Antibody Fv designs against plant intracellular Ras-group-related LRR protein 7

The target, from the grass family Poaceae, is plant intracellular Ras-group-related LRR protein 7, possibly a single domain of it: MGCCSSRSSDSPASRVTRWRSTGIVALRDARLKEVPNEVLQVGNSLRTLDLTNNKLVEIPQEIGTLANMQRLVYVFFHVQP

The starting Fv, numbered sequentially along each chain, is: VH: DVQLQESGPGLVKPSQSLSLTCTVTGYSITSDDLFNWIRQFPGNKLEWMGYIYYDGNTLYNPSLKSRISITRDTSKNQFFLQLNSVTTEDTATYYCAINGENEQYWGQGTLVTVSA VL: DIVLTQSPTIMSVSPGEKVTLTCSASSSVISLLLYWYQQKPGSSPKVWIYSASNLVSGVPARFSGSGSGTSYSLTISSMEAEDAASYFCLQGQKMPLTFGGGTKLELK

Predicted structure:
Amino acid sequence: MGCCSSRSSDSPASRVTRWRSTGIVALRDARLKEVPNEVLQVGNSLRTLDLTNNKLVEIPQEIGTLANMQRLVYVFFHVQP
Amino acid sequence: DVQLQESGPGLVKPSQSLSLTCTVTGYSITSDDLFNWIRQFPGNKLEWMGYIYYDGNTLYNPSLKSRISITRDTSKNQFFLQLNSVTTEDTATYYCAINGENEQYWGQGTLVTVSA
Amino acid sequence: DIVLTQSPTIMSVSPGEKVTLTCSASSSVISLLLYWYQQKPGSSPKVWIYSASNLVSGVPARFSGSGSGTSYSLTISSMEAEDAASYFCLQGQKMPLTFGGGTKLELK
């Protein structure tokens, strides 16, 4: 049993590990008022961030430092190349 | 073909409420999308007014605060705008729009004039 | 609120000339959240460029977008008659969503 198994899918460390492996963070319909710090911990593995249907009023500037992100969805659509 | 059509009174008196309907054909308002009202003032300035999500959750422009309400009737495939306590400064062309996954759809707009 | 400034209000350009429209933001905008709209008289606005530099399907290849931070631009490599329209930028960084005041692009 490895540290990255689905057995610990609810822990913050397990989520970040899974997100780093897929490059996809989907946090839809989560009543979020701010972007969780775990998103920043994914780092340059992050390609898609979906924050649809939350209570966000701002995307923090630190999200823009994630250099490989191609899709950021929270209120507007994004067409991928 | 997706079509959005705004409808409602073209003339509203100050202090009354402005009510508009967006009728959607060729697209379901229960799809995983976001449904907007946007207005364009004389002089062409555009203002985002607010949206309603597919699950009924709303977010409004703070400039409209408690004056605005966006609702929907999924059985009629319609969503609605209500703006209370209007003044002549609310005279604008009102658009409804859908933020889909890969495309944004707009209605043709309807002019609402606020005048005594 | 993030204020987007587009100047001049009107720009006249001869056919075949390169056009550069600018959008200046009062605070930094993540480029993925910067959009451009085209609007012709009598029509609703249409999303033209998303995420600062990506063309919406069907937009001619002569269009391009660039920029980061507080300075963004839309470029037409060679002006065509059909490109005469008003162009608006929009930011999704911070609520409320705000549009620039627009630049009306005319064929000289």

All structures and binding outcomes here are computed predictions, not measurements.

The first mutant is light-chain I30F+L32N, in CDR-L1, where I30 rests on target Q61, I63 and G64, and L32 on target M69. The prediction flags a possible affinity loss, so the starting design remains the current lead. F30 keeps I63 and G64 but loses Q61, and N32 finds no stable partner. A polar amide probably replaces leucine poorly beside methionine, though either mutation could be responsible.

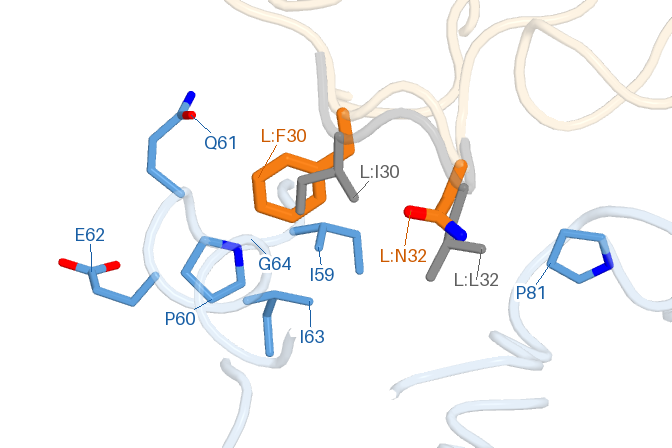
Light-chain I30F+L32N near target Q61, I63 and G64, with old side chains in gray, new ones in orange and target residues in blue. Dashes in these pictures mark polar contacts in a single prediction; some don't hold up in repeat predictions, and the text doesn't count them.

Next is heavy-chain E101D+N102D with light-chain V56E. In CDR-H3, E101 forms a salt bridge with target R71 and N102 grazes target F77 to V79; V56 has no lasting contact. According to the prediction, this mutant holds the target less well, and it is dropped. The D102 backbone hydrogen-bonds to target Q80, while D101 and E56 engage nothing. Aspartate is probably too short to reach R71.

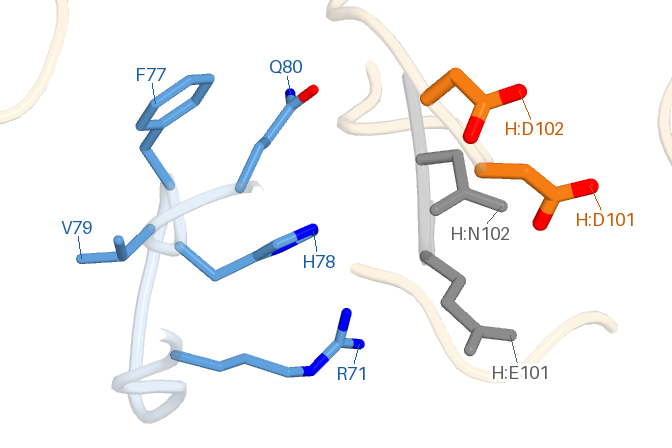
Heavy-chain E101D+N102D near target R71 and F77 to Q80.

Light-chain I30H+L90P replaces the isoleucine on target Q61, I63 and G64 and a CDR-L3 leucine on target F76. If these mutations were made, predicted binding would probably be compromised, so the lead stands. P90 still meets F76, but H30 retains only I63. The more polar ring may cover this helical patch less well, and proline may also strain CDR-L3.

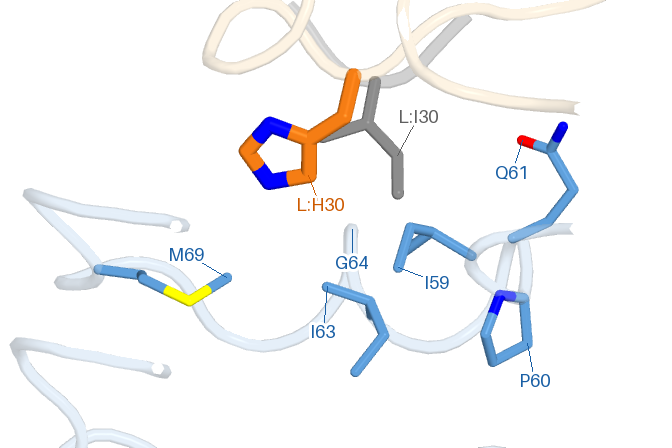
Light-chain I30H near target Q61, I63 and G64.

Light-chain S28N+G92A alters two residues that hydrogen-bond through their backbones, S28 to target Q61 and G92 to target Y74. The prediction flags a possible affinity gain, and this mutant becomes the current lead. Both bonds survive, N28 adds a side-chain hydrogen bond and packing against Q61, and more binder residues close around target F76. Amide pairing plausibly helps, as might alanine stiffening its loop.

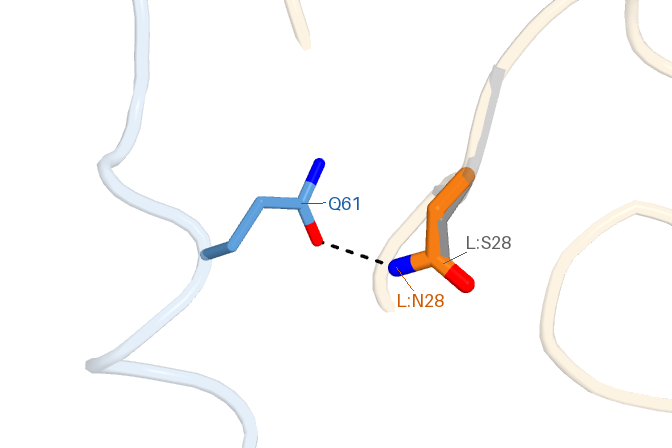
Light-chain S28N beside target Q61.

Heavy-chain L34I+E101L changes the leucine on target V75 and the glutamate paired with target R71. The model predicts a weaker hold, and neither mutation is kept. I34 still touches V75, while L101 lies against R71 without complementing its charge. Both replacements of E101 forfeit the salt bridge, which suggests that it matters.

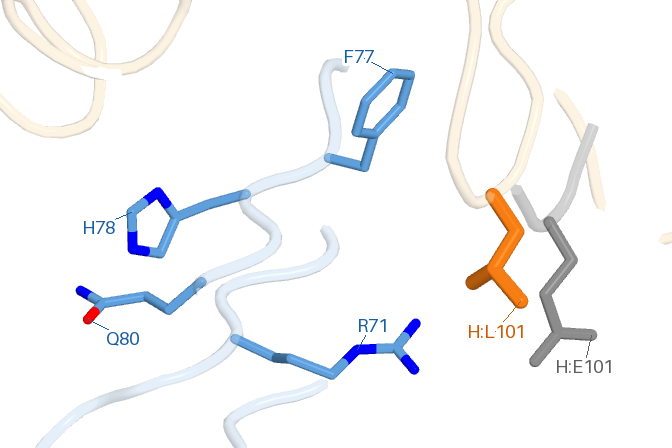
Heavy-chain E101L near target R71, F77 and H78.

Heavy-chain D33L+N99L comes with light-chain L32F. D33 has no regular partner, N99 hydrogen-bonds to the target V75 backbone and touches F76, and L32 lies on target M69 and L72. With these mutations, predicted binding would probably be about the same, so the lead is unchanged. Heavy-chain L33 reaches target F77, L99 bonds to its backbone, and F32 spans target M69 to L72. Losses may offset this, including the salt bridge from heavy-chain D32 to target R28.

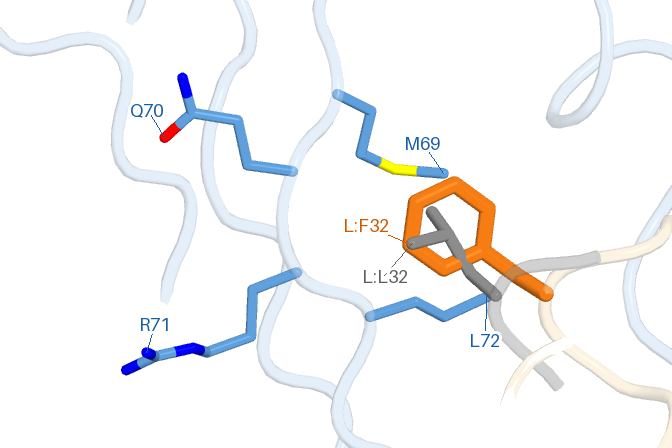
Light-chain L32F near target M69, Q70, R71 and L72.

Heavy-chain N36T with light-chain L32I changes a residue without stable target contact and the leucine on target M69 and L72. The prediction flags little change in affinity, and the lead stays. T36 remains unengaged, and I32 keeps only L72. Light-chain position 32 seems to tolerate several sizeable hydrophobic side chains.

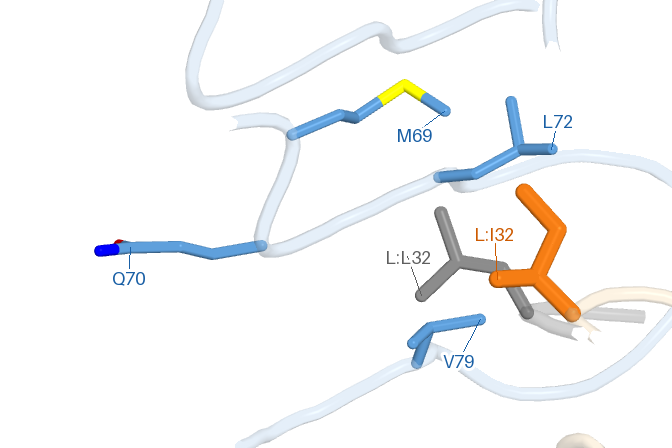
Light-chain L32I near target M69 and L72.

Heavy-chain D32R+N57D alters the CDR-H1 aspartate paired with target R28 and a CDR-H2 asparagine hydrogen-bonded to target N53 and the N54 backbone. According to the prediction, the binder holds the target better, making this the current lead. R32 forms a salt bridge with target D29. D57 and heavy-chain D55 both pair with target K55, and D55 no longer sits close to the like-charged D29. Better charge matching is the likely reason, though the mutations cannot be credited separately.

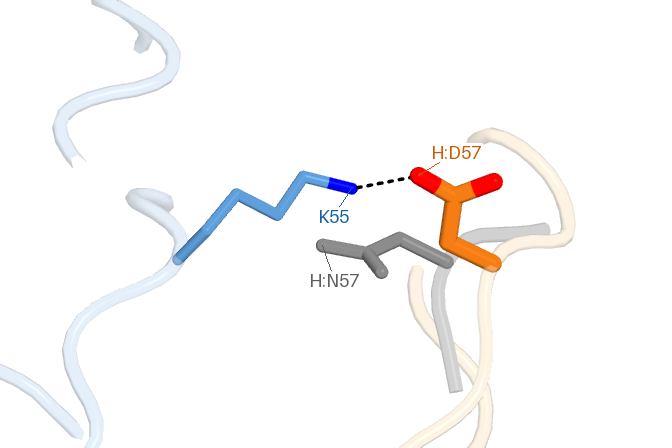
Heavy-chain N57D beside target K55, with the old binder laid onto the new pose.

Light-chain Q93F+M95T falls in CDR-L3. Q93 hydrogen-bonds to the target I59 backbone, while M95 bonds to the target V57 backbone and covers V57, Y74 and V75. If these mutations were made, predicted binding would probably be severely compromised, so they are discarded. The backbone pairing persists, but F93 loses glutamine's side-chain bond and settles on I59 and Q61, where light-chain N28 loses its side-chain contacts. T95 touches only V57. Crowding at Q61 and lost hydrophobic reach may both contribute.

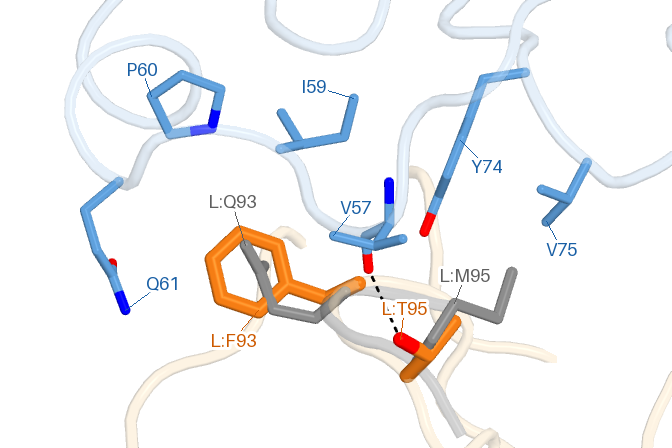
Light-chain Q93F+M95T near target V57, I59, Q61, Y74 and V75.

Light-chain V29I+V56E changes two valines with no persistent target contact. The prediction flags essentially unchanged affinity, and the lead is retained. I29 stays off the target, and E56 hydrogen-bonds to target H78, perhaps too peripherally to matter.

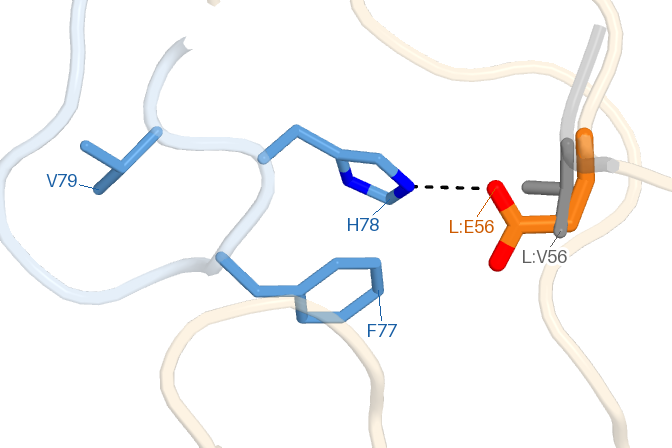
Light-chain V56E near target F77, H78 and V79.

Heavy-chain Y54Q+L59V is combined with light-chain Y50M. In CDR-H2, Y54 touches target N53 and L59 touches target V57; the framework residue Y50 touches target V79. The model predicts a better hold, and this mutant becomes the current lead. Q54 has no stable contact, V59 keeps V57, M50 lies on target F77, and heavy-chain R32 extends onto target T52 and N53. Flexible methionine may suit the phenyl ring, and removing Y54 may make room for R32, but neither effect is isolated.

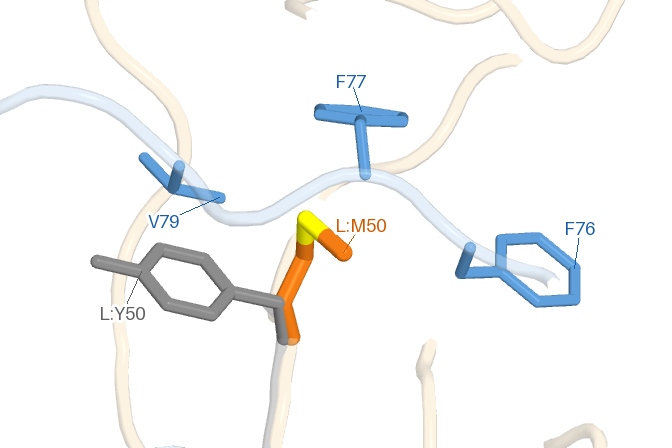
Light-chain Y50M near target F76, F77 and V79.

Heavy-chain Y53L with light-chain I30D replaces a tyrosine that lies on target N54 and K55, hydrogen-bonding to the N54 backbone, and the isoleucine on target I63 and G64. With these mutations, predicted binding would probably be much weaker, so the lead stays. L53 touches target N53 and N54 without that bond, the salt bridges to K55 vanish, and D30 only skims its patch. Tyrosine may help position K55, and a carboxylate is probably unwelcome against I63.

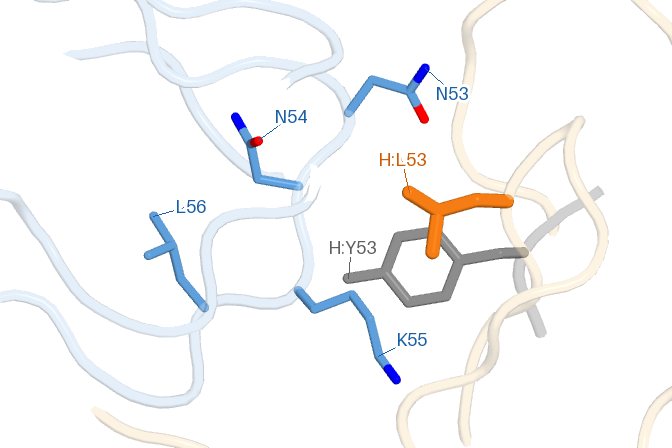
Heavy-chain Y53L near target N53, N54 and K55.

Heavy-chain E103S comes with light-chain N28R+L33S. E103 brushes target F77, N28 engages target Q61, and L33 sits among target I59, L72 and Y74. The prediction flags a possible large affinity loss, and the mutant is dropped. S103 loses contact, R28 keeps only its backbone bond, and S33 scarcely reaches L72 and Y74. An underfilled hydrophobic site is a likely cause, alongside the lost amide pairing.

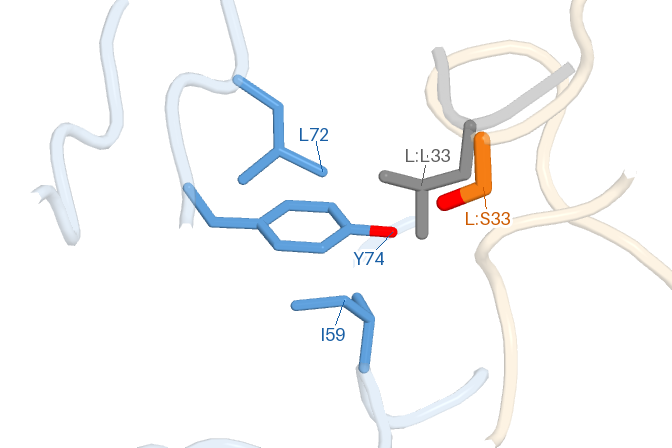
Light-chain L33S near target I59, L72 and Y74.

Heavy-chain N99S with light-chain L33I changes the asparagine bonded to the target V75 backbone and the leucine among target I59, L72 and Y74. According to the prediction, the hold weakens, so the lead is unchanged. S99 loses the bond and I33 loses Y74. Serine may be too short, lacking even the packing that leucine supplied at position 99, and isoleucine's branching may fit its site less well.

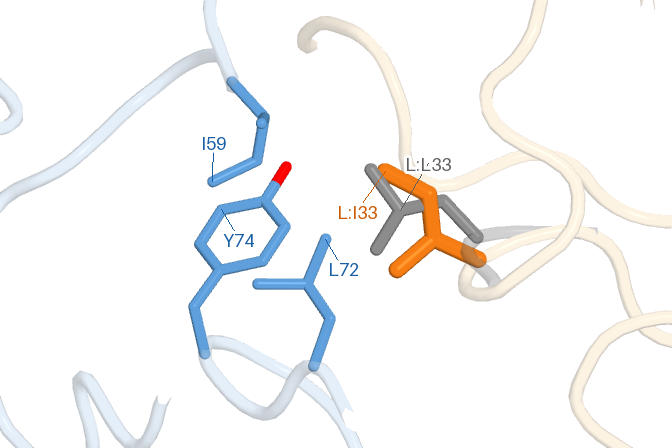
Light-chain L33I near target I59, L72 and Y74.

Heavy-chain D57Q is combined with light-chain L32A+L33W. D57 now forms salt bridges with target R31 and K55, L32 covers target M69, Q70 and L72, and L33 contacts target I59, L72 and Y74. If these mutations were made, predicted binding would probably be badly compromised, and none is kept. The model cannot place this mutant reliably, so contacts offer no explanation. Lost charge, an undersized alanine and an oversized tryptophan are all candidates.

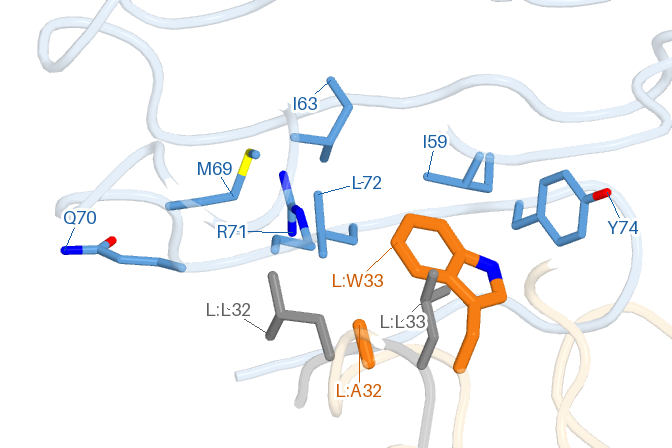
Light-chain L32A+L33W near target I59, M69, L72 and Y74.

Heavy-chain L34G comes with light-chain L33M+Y35F. L34 touches target V75, L33 touches target I59, L72 and Y74, and Y35 touches target F76. The prediction flags a possible large drop in affinity, and the lead stands. The binder shifts on the target: G34 loses contact and F35 moves to target F77 and V79, although M33 keeps leucine's partners. Removing support from V75 and F76 may unsettle the pose.

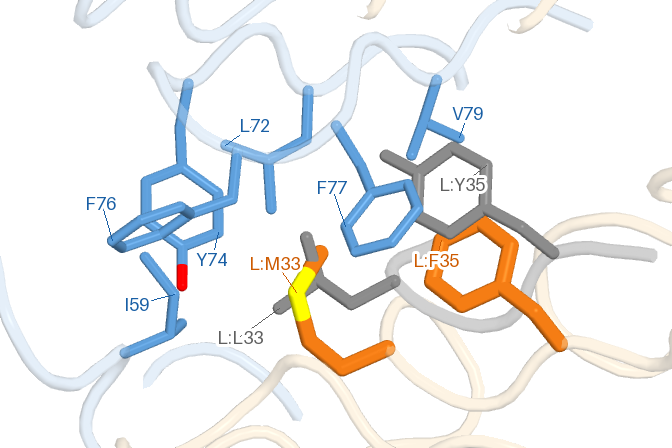
Light-chain L33M+Y35F near target I59, L72, Y74, F76, F77 and V79.

Heavy-chain S31T+D57Q changes a serine that grazes target N53 and the aspartate paired with target R31 and K55. The model predicts a poorer hold, so the lead is retained. T31 has no stable contact, and Q57 only brushes the basic pair, suggesting that the negative charge matters. The milder loss here also hints that light-chain L32A+L33W contributed to the earlier D57Q result.

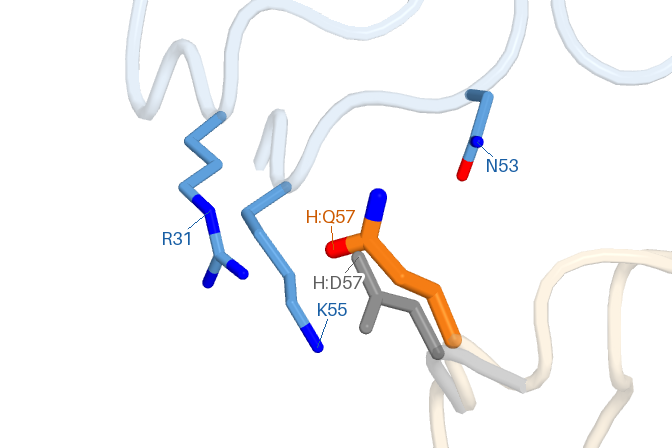
Heavy-chain D57Q near target R31, N53 and K55, with the old binder laid onto the new pose.

The best design carries heavy-chain D32R+Y54Q+N57D+L59V and light-chain S28N+Y50M+G92A. It is predicted to bind far better than the starting Fv, with a confidently modelled interface. Its sequence is: VH: DVQLQESGPGLVKPSQSLSLTCTVTGYSITSRDLFNWIRQFPGNKLEWMGYIYQDGDTVYNPSLKSRISITRDTSKNQFFLQLNSVTTEDTATYYCAINGENEQYWGQGTLVTVSA VL: DIVLTQSPTIMSVSPGEKVTLTCSASSNVISLLLYWYQQKPGSSPKVWIMSASNLVSGVPARFSGSGSGTSYSLTISSMEAEDAASYFCLQAQKMPLTFGGGTKLELK

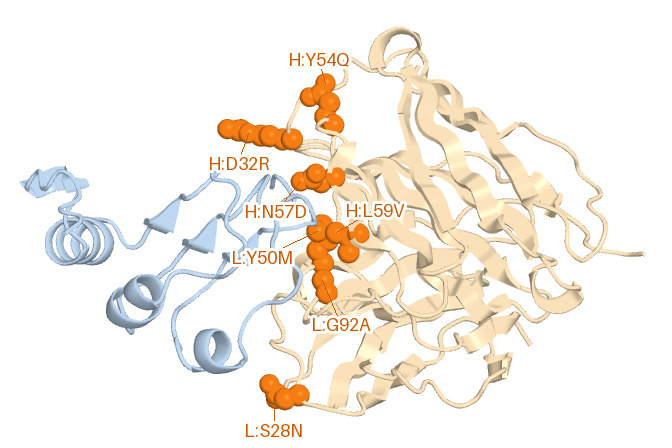
The final complex, with the target in pale blue, the binder in pale orange and side chains that differ from the start as orange spheres.

On the target's charged loops, the predictions favor heavy-chain R32 against D29, despite the nearby target R28, and heavy-chain D55 and D57 against R31 and K55, with heavy-chain Y53 alongside. They also favor keeping heavy-chain E101, although its salt bridge to target R71 is not a stable feature of the final model.

On the hydrophobic surface, they favor light-chain I30 on target I63 and G64, a sizeable nonpolar residue at light-chain 32, and light-chain L33 among target I59, L72 and Y74. Target V75 to F77 is covered by heavy-chain L34 and Y51 and light-chain Y35, M50, L90 and A92. Light-chain Q93 and M95 pair with the target backbone at I59 and V57, while light-chain N28 and heavy-chain N99 offer amides to target Q61 and the V75 backbone.

The predictions argue against polar or very small residues on these hydrophobic patches, neutralizing heavy-chain D57, and replacing light-chain Q93 and M95 together. Every mutant altering light-chain I30 or L33 fares worse, but each carries other mutations too, so these preferences remain inferences.